Shaping a minibinder against a Vibrio HipA domain

The starting design is a helical minibinder of 93 residues, set against a HipA N-terminal subdomain 1 domain-containing protein from Vibrio.

Target sequence: MSQHRFQSQNNQLHVLCGWDRPLQGFFLVIDRDGTFESTPIYSNLYEDTPHPKTFDGFAVVLARFGIDMPSGLLEALASDKALNTGNSINRWT

Starting design: NKKKKLSQAEWDKKIDPKIEEKLLNQIAEILRKEGQPEKKIDRIPEAFKIIKENSESLKEAEEALRNLIFYNFRLSEKSSKKVQKLLDKLFNQ

The two are predicted to dock like this:
């Protein structure tokens, strides 16, 4: 899966999103920063369509949490789907 | 290009469907005991079907299923070890 990781503007939330090639869909997980031991505050597995073919619904989720997407993220996600990208790791600052 | 996804018959030889169902049910029970939502737990067998349909190898499918579980479920150390052992059994048949 492609992995895109970034922090919320106030550094309280950590975002993981990407394209999962075996699942043929996007994913989104939001954690409170510094805690992998707690339940994520958001997981795409809660959704009726857990691995959507577009990122638009997850962009709405990020907006609901007050999280700005890094510049270029949407273009990178679209490229990952178009290329059916395997494993990769990207960090955005 | 020349790579093909494994057929259902090829998957059935690598992972016996009855053993798969048994092991996934045991993983689900551990997740229920940890208080995980039933809707989230039900995504695992749904996702694994899609993973198998799109994976080119047992190793790719294993990585995808472990990633799905690791990123979306937070478990006690004891329960995590039990789930990891069941995943080992699933992929080392």
């Amino acid at each position: 899966m492609s992995q895109h990781r970034f922090q919320s503007q106030n550094n309280q939330l950590h975002v993981l999103c990407g394209w999962d090639r075996p699942l043929q869909g996007f994913f989104l997980v939001i954690d409170r920063d510094g805690t992998f031991e707690s339940t994520p505050i958001y997981s795409n597995l809660y959704e009726d369509t857990p691995h959507p073919k577009t990122f638009d619904g997850f962009a709405v989720v990020l907006a609901r949490f007050g999280i700005d997407m890094p510049s270029g993220l949407l273009e990178a996600l679209a490229s990952d789907k178009a290329l059916n990208t395997g494993n990769s790791i990207n960090r955005w600052t | 290009n020349k790579k093909k996804k494994l057929s259902q018959a090829e998957w059935d030889k690598k992972i016996d469907p009855k053993i798969e169902e048994k092991l996934l049910n045991q993983i689900a029970e551990i997740l229920r005991k940890e208080g995980q939502p039933e809707k989230k737990i039900d995504r695992i067998p749904e996702a694994f079907k899609i993973i198998k349909e799109n994976s080119e190898s047992l190793k790719e499918a294993e990585e995808a299923l472990r990633n799905l579980i690791f990123y979306n479920f937070r478990l006690s150390e004891k329960s995590s070890k039990k789930v990891q052992k069941l995943l080992d059994k699933l992929f080392n048949q």

The binder's third and fourth helices lie across the target's P22, L23, L45 and Y46. Binder K39 and E60 form salt bridges with target D48 and R21, while R74, just past helix 4, pairs with target D31. All structures and binding changes here are computational predictions, not observations. Replacements are in the binder, and each variant is compared with the baseline, the best design so far.

Q: How does K2->H with I51->A stack up against the baseline?

A: Ahead in predicted binding, so both carry forward. Position 2 has no steady target contact either way. In helix 3, alanine only grazes the target's P22 and L23, where isoleucine packed. Binder A47 now meets L23, while binder N54 loses its hydrogen bond to P22's backbone. The contacts don't explain the gain.

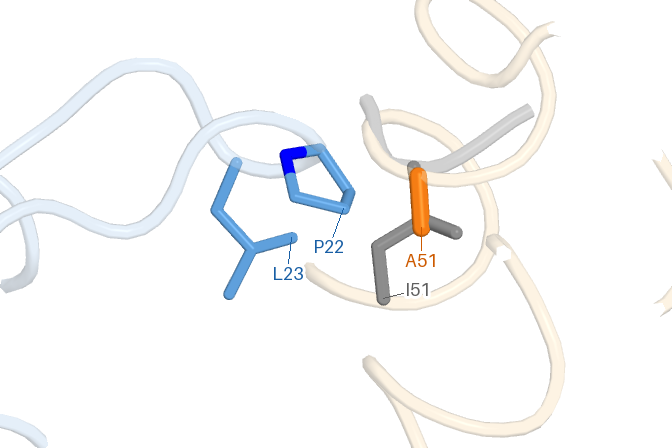
I51->A beside target P22 and L23, with the old side chain gray, the new one orange and target residues blue. Here and below, any dashes link polar atoms that lie close in one sampled model; the discussion ignores those that don't recur across predictions.

Q: Is N72->D expected to bind worse?

A: Yes, much worse. This helix 4 position still hydrogen-bonds to target S43 and rests on target L45, though binder R74 loses touch with target T39. Aspartate has nearly asparagine's shape, so the likely cost is a negative charge in partly greasy surroundings.

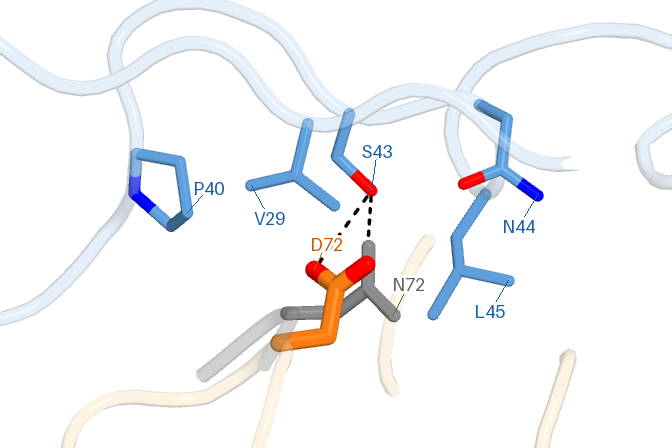
N72->D near target S43 and L45.

Q: Does N72->M compromise predicted binding?

A: Yes, it does. Methionine lies against target F27, V29 and L45 but gives up the hydrogen bond to target S43. The site seems to prefer a side chain that is both polar and neutral.

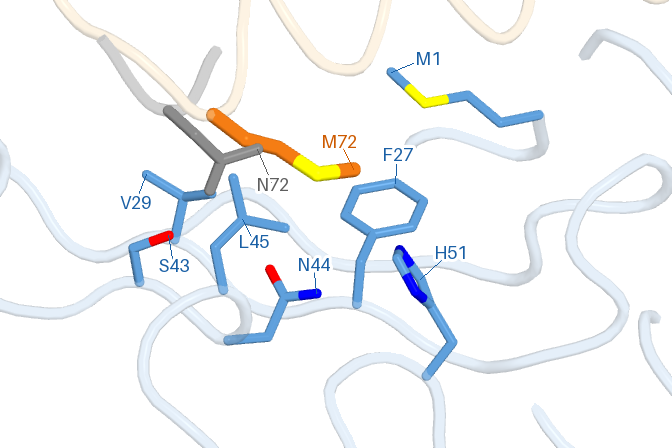
N72->M among target F27, V29, S43 and L45.

Q: Is A51->S with A64->I predicted to be a stronger binder or a weaker one?

A: Far weaker, with no reliable placement on the target. A64, in helix 4, sits against target P22, so a branched side chain may crowd it. The polar serine near target L23 could also contribute.

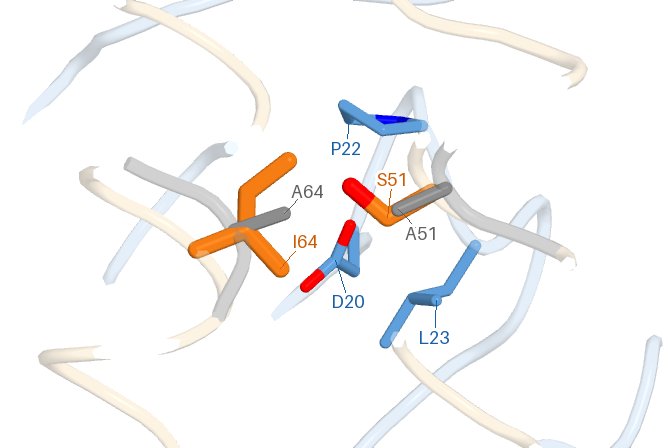
A64->I and A51->S near target P22 and L23.

Q: Is A51->L with R74->N a gain, a loss or neutral?

A: A large predicted loss. Leucine fills in against target P22 and L23. Asparagine stays along the target's E37 to T39 loop but drops arginine's contact with P40 and salt bridge to D31. Losing that charge pair is a plausible cause, though the replacements aren't separated.

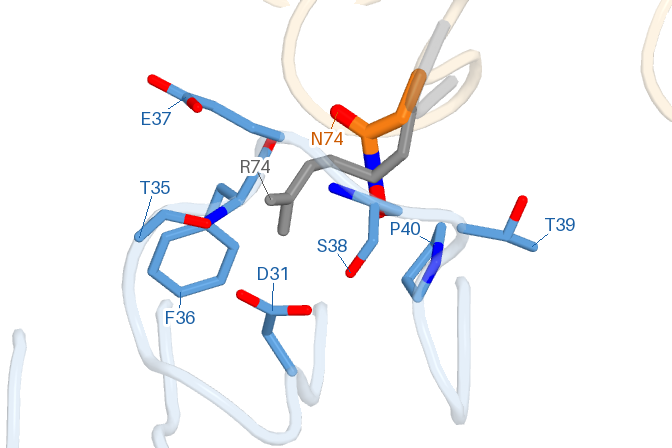
R74->N beside target D31 and the loop from E37 to P40.

Q: Where does A64->V with N67->E stand against the baseline?

A: Far behind in the prediction, and without a dependable pose. Valine again puts a branch where alanine meets target P22, while glutamate adds charge where asparagine rests on target M1. Either could be responsible.

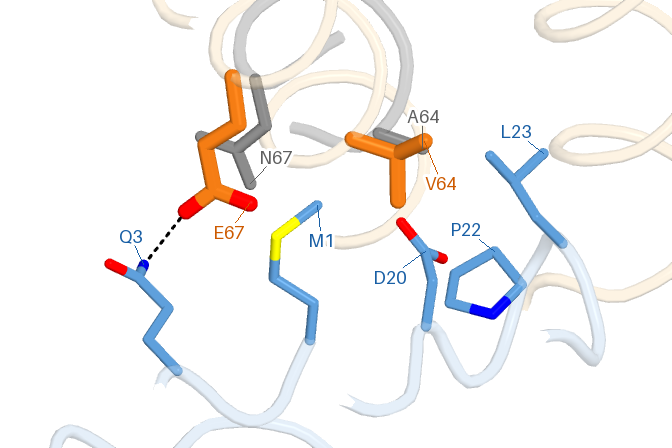
A64->V and N67->E near target M1 and P22.

Q: Should K40->M with R43->K bind worse in the model?

A: No, far better, and this helix 3 pair joins the baseline. Methionine keeps the contacts with target L45 and Y46 and adds S43. Lysine lets go of target P50 but preserves the hydrogen bonds to the L45 and E47 backbone. An uncharged, flexible chain plausibly suits the greasy patch, although the credit belongs to the pair.

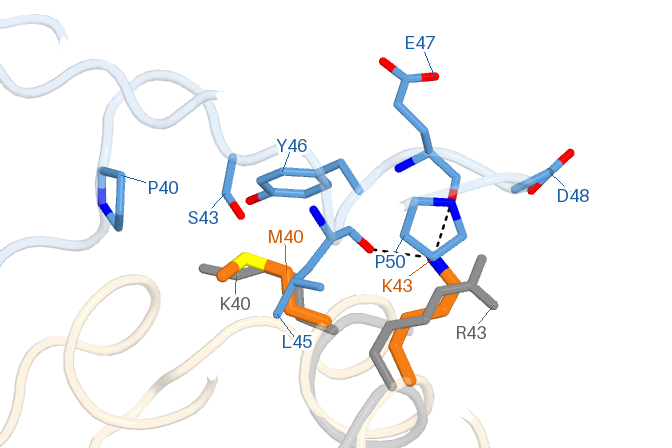
K40->M and R43->K against target S43, L45, Y46 and E47.

Q: Does N67->A hurt predicted binding?

A: Yes. Both side chains touch target M1, so the contacts offer little explanation. Alanine may simply cover less of it.

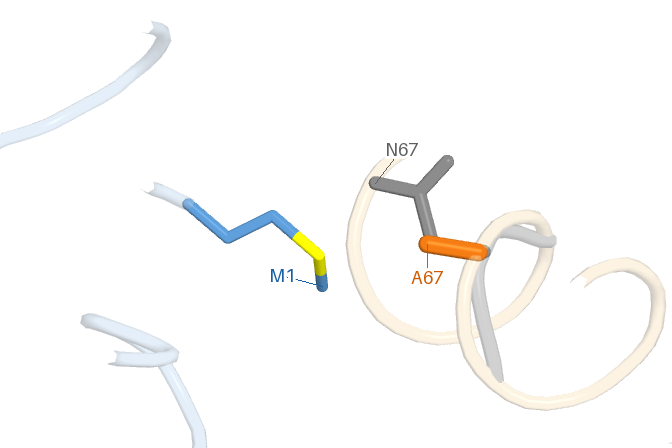
N67->A beside target M1.

Q: Does M40->H with R74->H make a stronger binder or a weaker one?

A: A much weaker one, by prediction. H40 retains target L45 and Y46 but misses S43. H74 hydrogen-bonds to the backbone of target E37 while losing D31 and P40. Histidine is shorter than arginine and mostly uncharged, which makes it a poor salt-bridge substitute, though both replacements may matter.

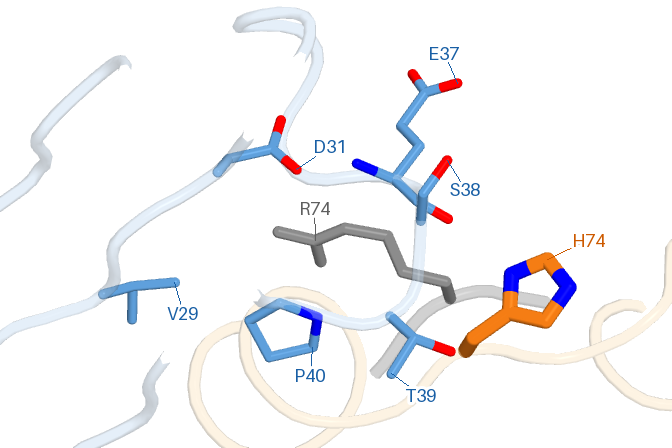
R74->H near target D31, E37, S38 and T39.

Q: Gain, loss or neutral for K85->R?

A: Neutral in the model, so the baseline stays. Neither side chain at this helix 5 position makes steady contact with the target, and the charge is unchanged.

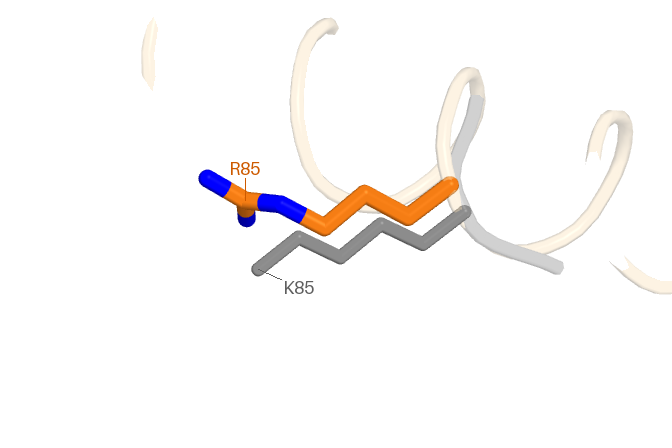
K85->R, with no target residue close enough to draw.

Q: How does P37->M with N67->L compare with the baseline?

A: Its predicted binding falls far behind. Leucine still meets target M1, but methionine keeps only Y46 of proline's two target partners, losing T39. Binder M40 and K43 also shed some packing. Proline's rigidity may hold the loop leading into helix 3, but its role isn't isolated.

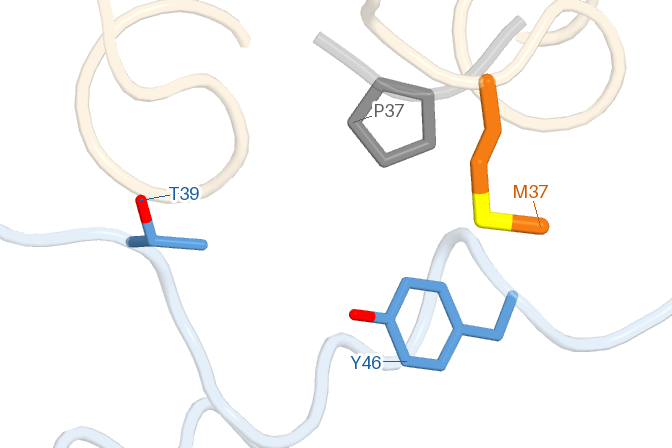
P37->M beside target T39 and Y46.

Q: Is S55->A with A64->E likely to bind worse?

A: Yes, the prediction is far worse. Loop position 55 only brushes the target either way. E64 gains a salt bridge with target R21, but the binder shifts, and its K39 loses both target Y46 and the bridge to D48. Every larger residue tried at 64 accompanies a large loss, suggesting limited room, though each comes with a second replacement.

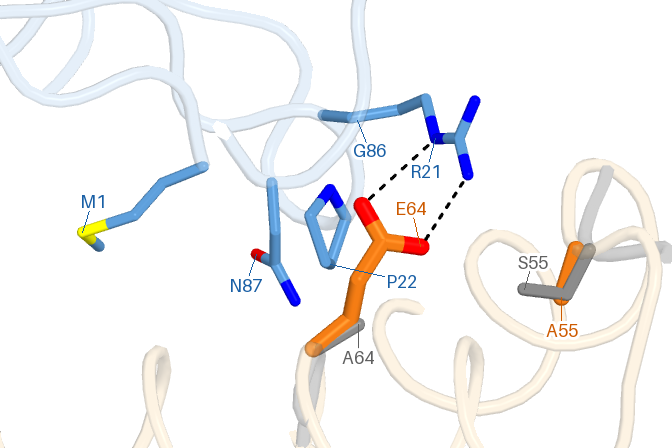
A64->E and S55->A near target R21 and P22, with the old binder laid onto the new pose.

Q: Does A51->I compromise predicted binding?

A: No, it matches the baseline, which keeps alanine. Restoring isoleucine brings back the packing on target P22 and L23, plus binder N54's hydrogen bond to P22. Those extra contacts bring no clear benefit, so this position appears to tolerate either size.

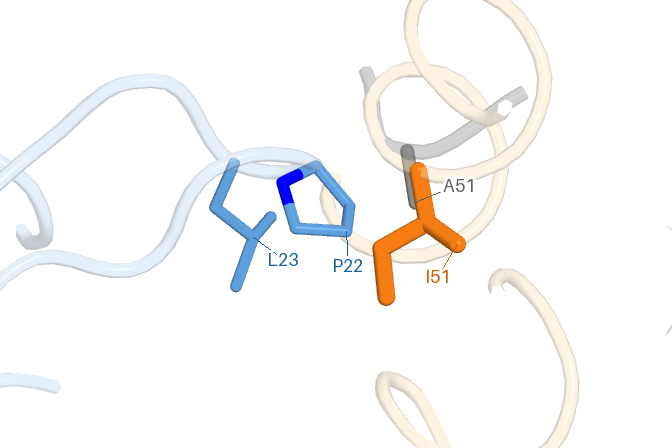
A51->I against target P22 and L23.

Q: Stronger or weaker: which describes M40->I?

A: Weaker, as modelled. Isoleucine keeps target L45 and Y46 but doesn't reach S43. Binder K39's bridge to target D48 and binder F73's contact with L45 also disappear. Being hydrophobic seems insufficient here, and methionine's unbranched reach probably matters.

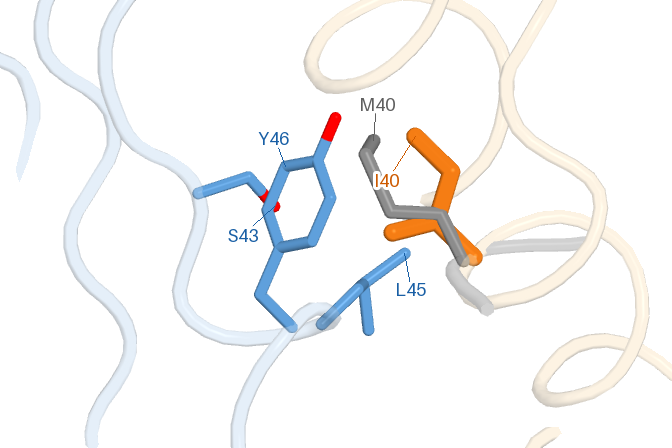
M40->I beside target S43, L45 and Y46.

Q: Would you label A47->P a gain, a loss or neutral?

A: A predicted loss. Alanine just skims target L23, whereas proline presses on L23 and H51. However, proline lacks the backbone NH that helices use for hydrogen bonding, so strain in helix 3 may outweigh the added contact.

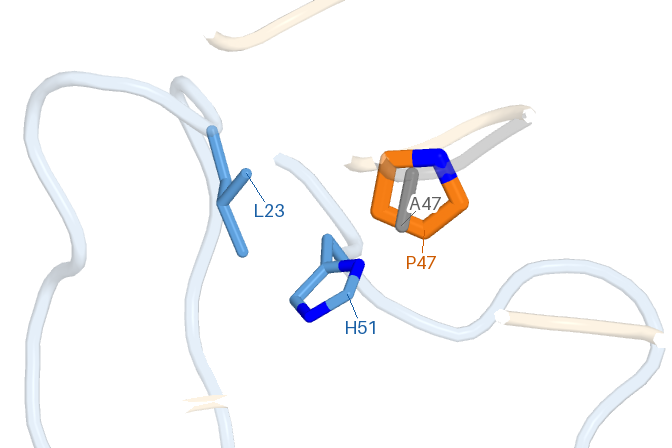
A47->P near target L23 and H51.

Q: How does F73->L with R74->V measure up?

A: Far behind in predicted binding, with no trustworthy pose. The pair removes an aromatic ring from target L45 and the positive charge facing target D31. Every variant lacking R74 fares badly, although none changes it alone.

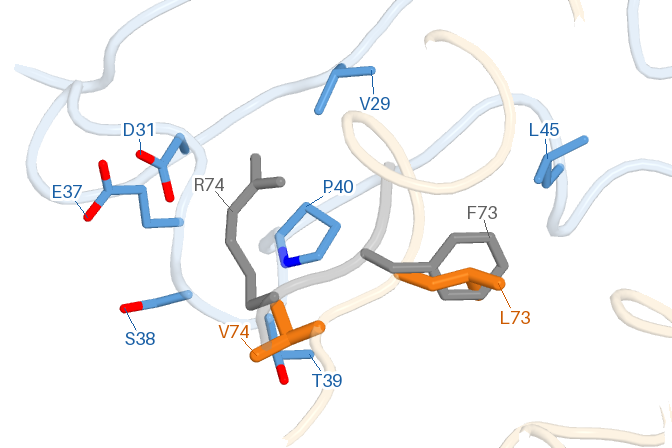
F73->L and R74->V near target D31, P40 and L45.

Q: Is Y71->T going to bind worse?

A: No, it is predicted to bind better and becomes the baseline. Tyrosine, in helix 4, touches target M1, Q3 and L16 and hydrogen-bonds to Q3. Threonine trades all that for contact with V29 on a target strand. The smaller side chain may seat the helix more comfortably than a ring leaning on the target's N-terminus.

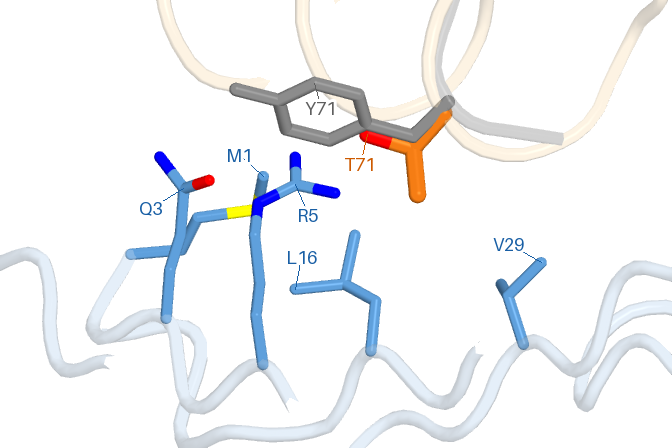
Y71->T among target M1, Q3, L16 and V29.

That variant is the best overall, with a confidently modelled interface and far better predicted binding than the start. It carries K2->H, K40->M, R43->K, I51->A and Y71->T.

Final design: NHKKKLSQAEWDKKIDPKIEEKLLNQIAEILRKEGQPEKMIDKIPEAFKIAKENSESLKEAEEALRNLIFTNFRLSEKSSKKVQKLLDKLFNQ

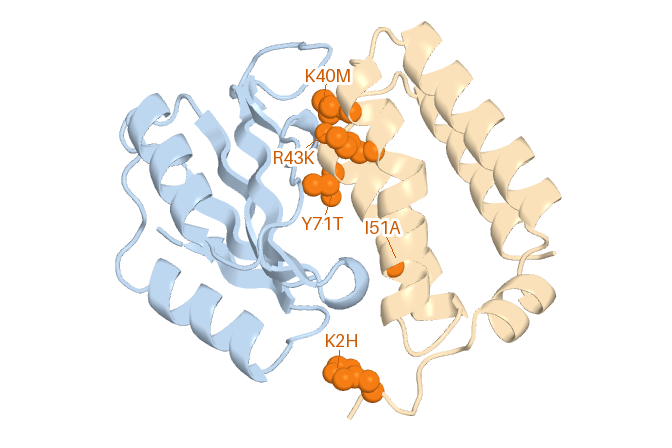
The final complex, with the target pale blue, the binder pale orange and side chains that differ from the start as orange spheres.

The predictions favor a binder gathered around the target's L45 and Y46. Binder M40 supplies a flexible, unbranched hydrophobic chain there, K43 bonds to the target backbone, and L68 and F73 help cover L45. Neutral, polar N72 suits target S43, compact T71 suits target V29, and asparagine does better than alanine at 67, beside target M1.

Around that center, the favored design keeps salt bridges from binder K39, E60 and R74 to target D48, R21 and D31. Paired replacements also point, less firmly, to keeping arginine at 74, proline at 37 and a small residue at 64 against target P22. Position 51 accepts alanine or isoleucine. The predictions argue against negative charge or a purely greasy chain at 72, isoleucine at 40 and proline at 47, even when a replacement adds contacts.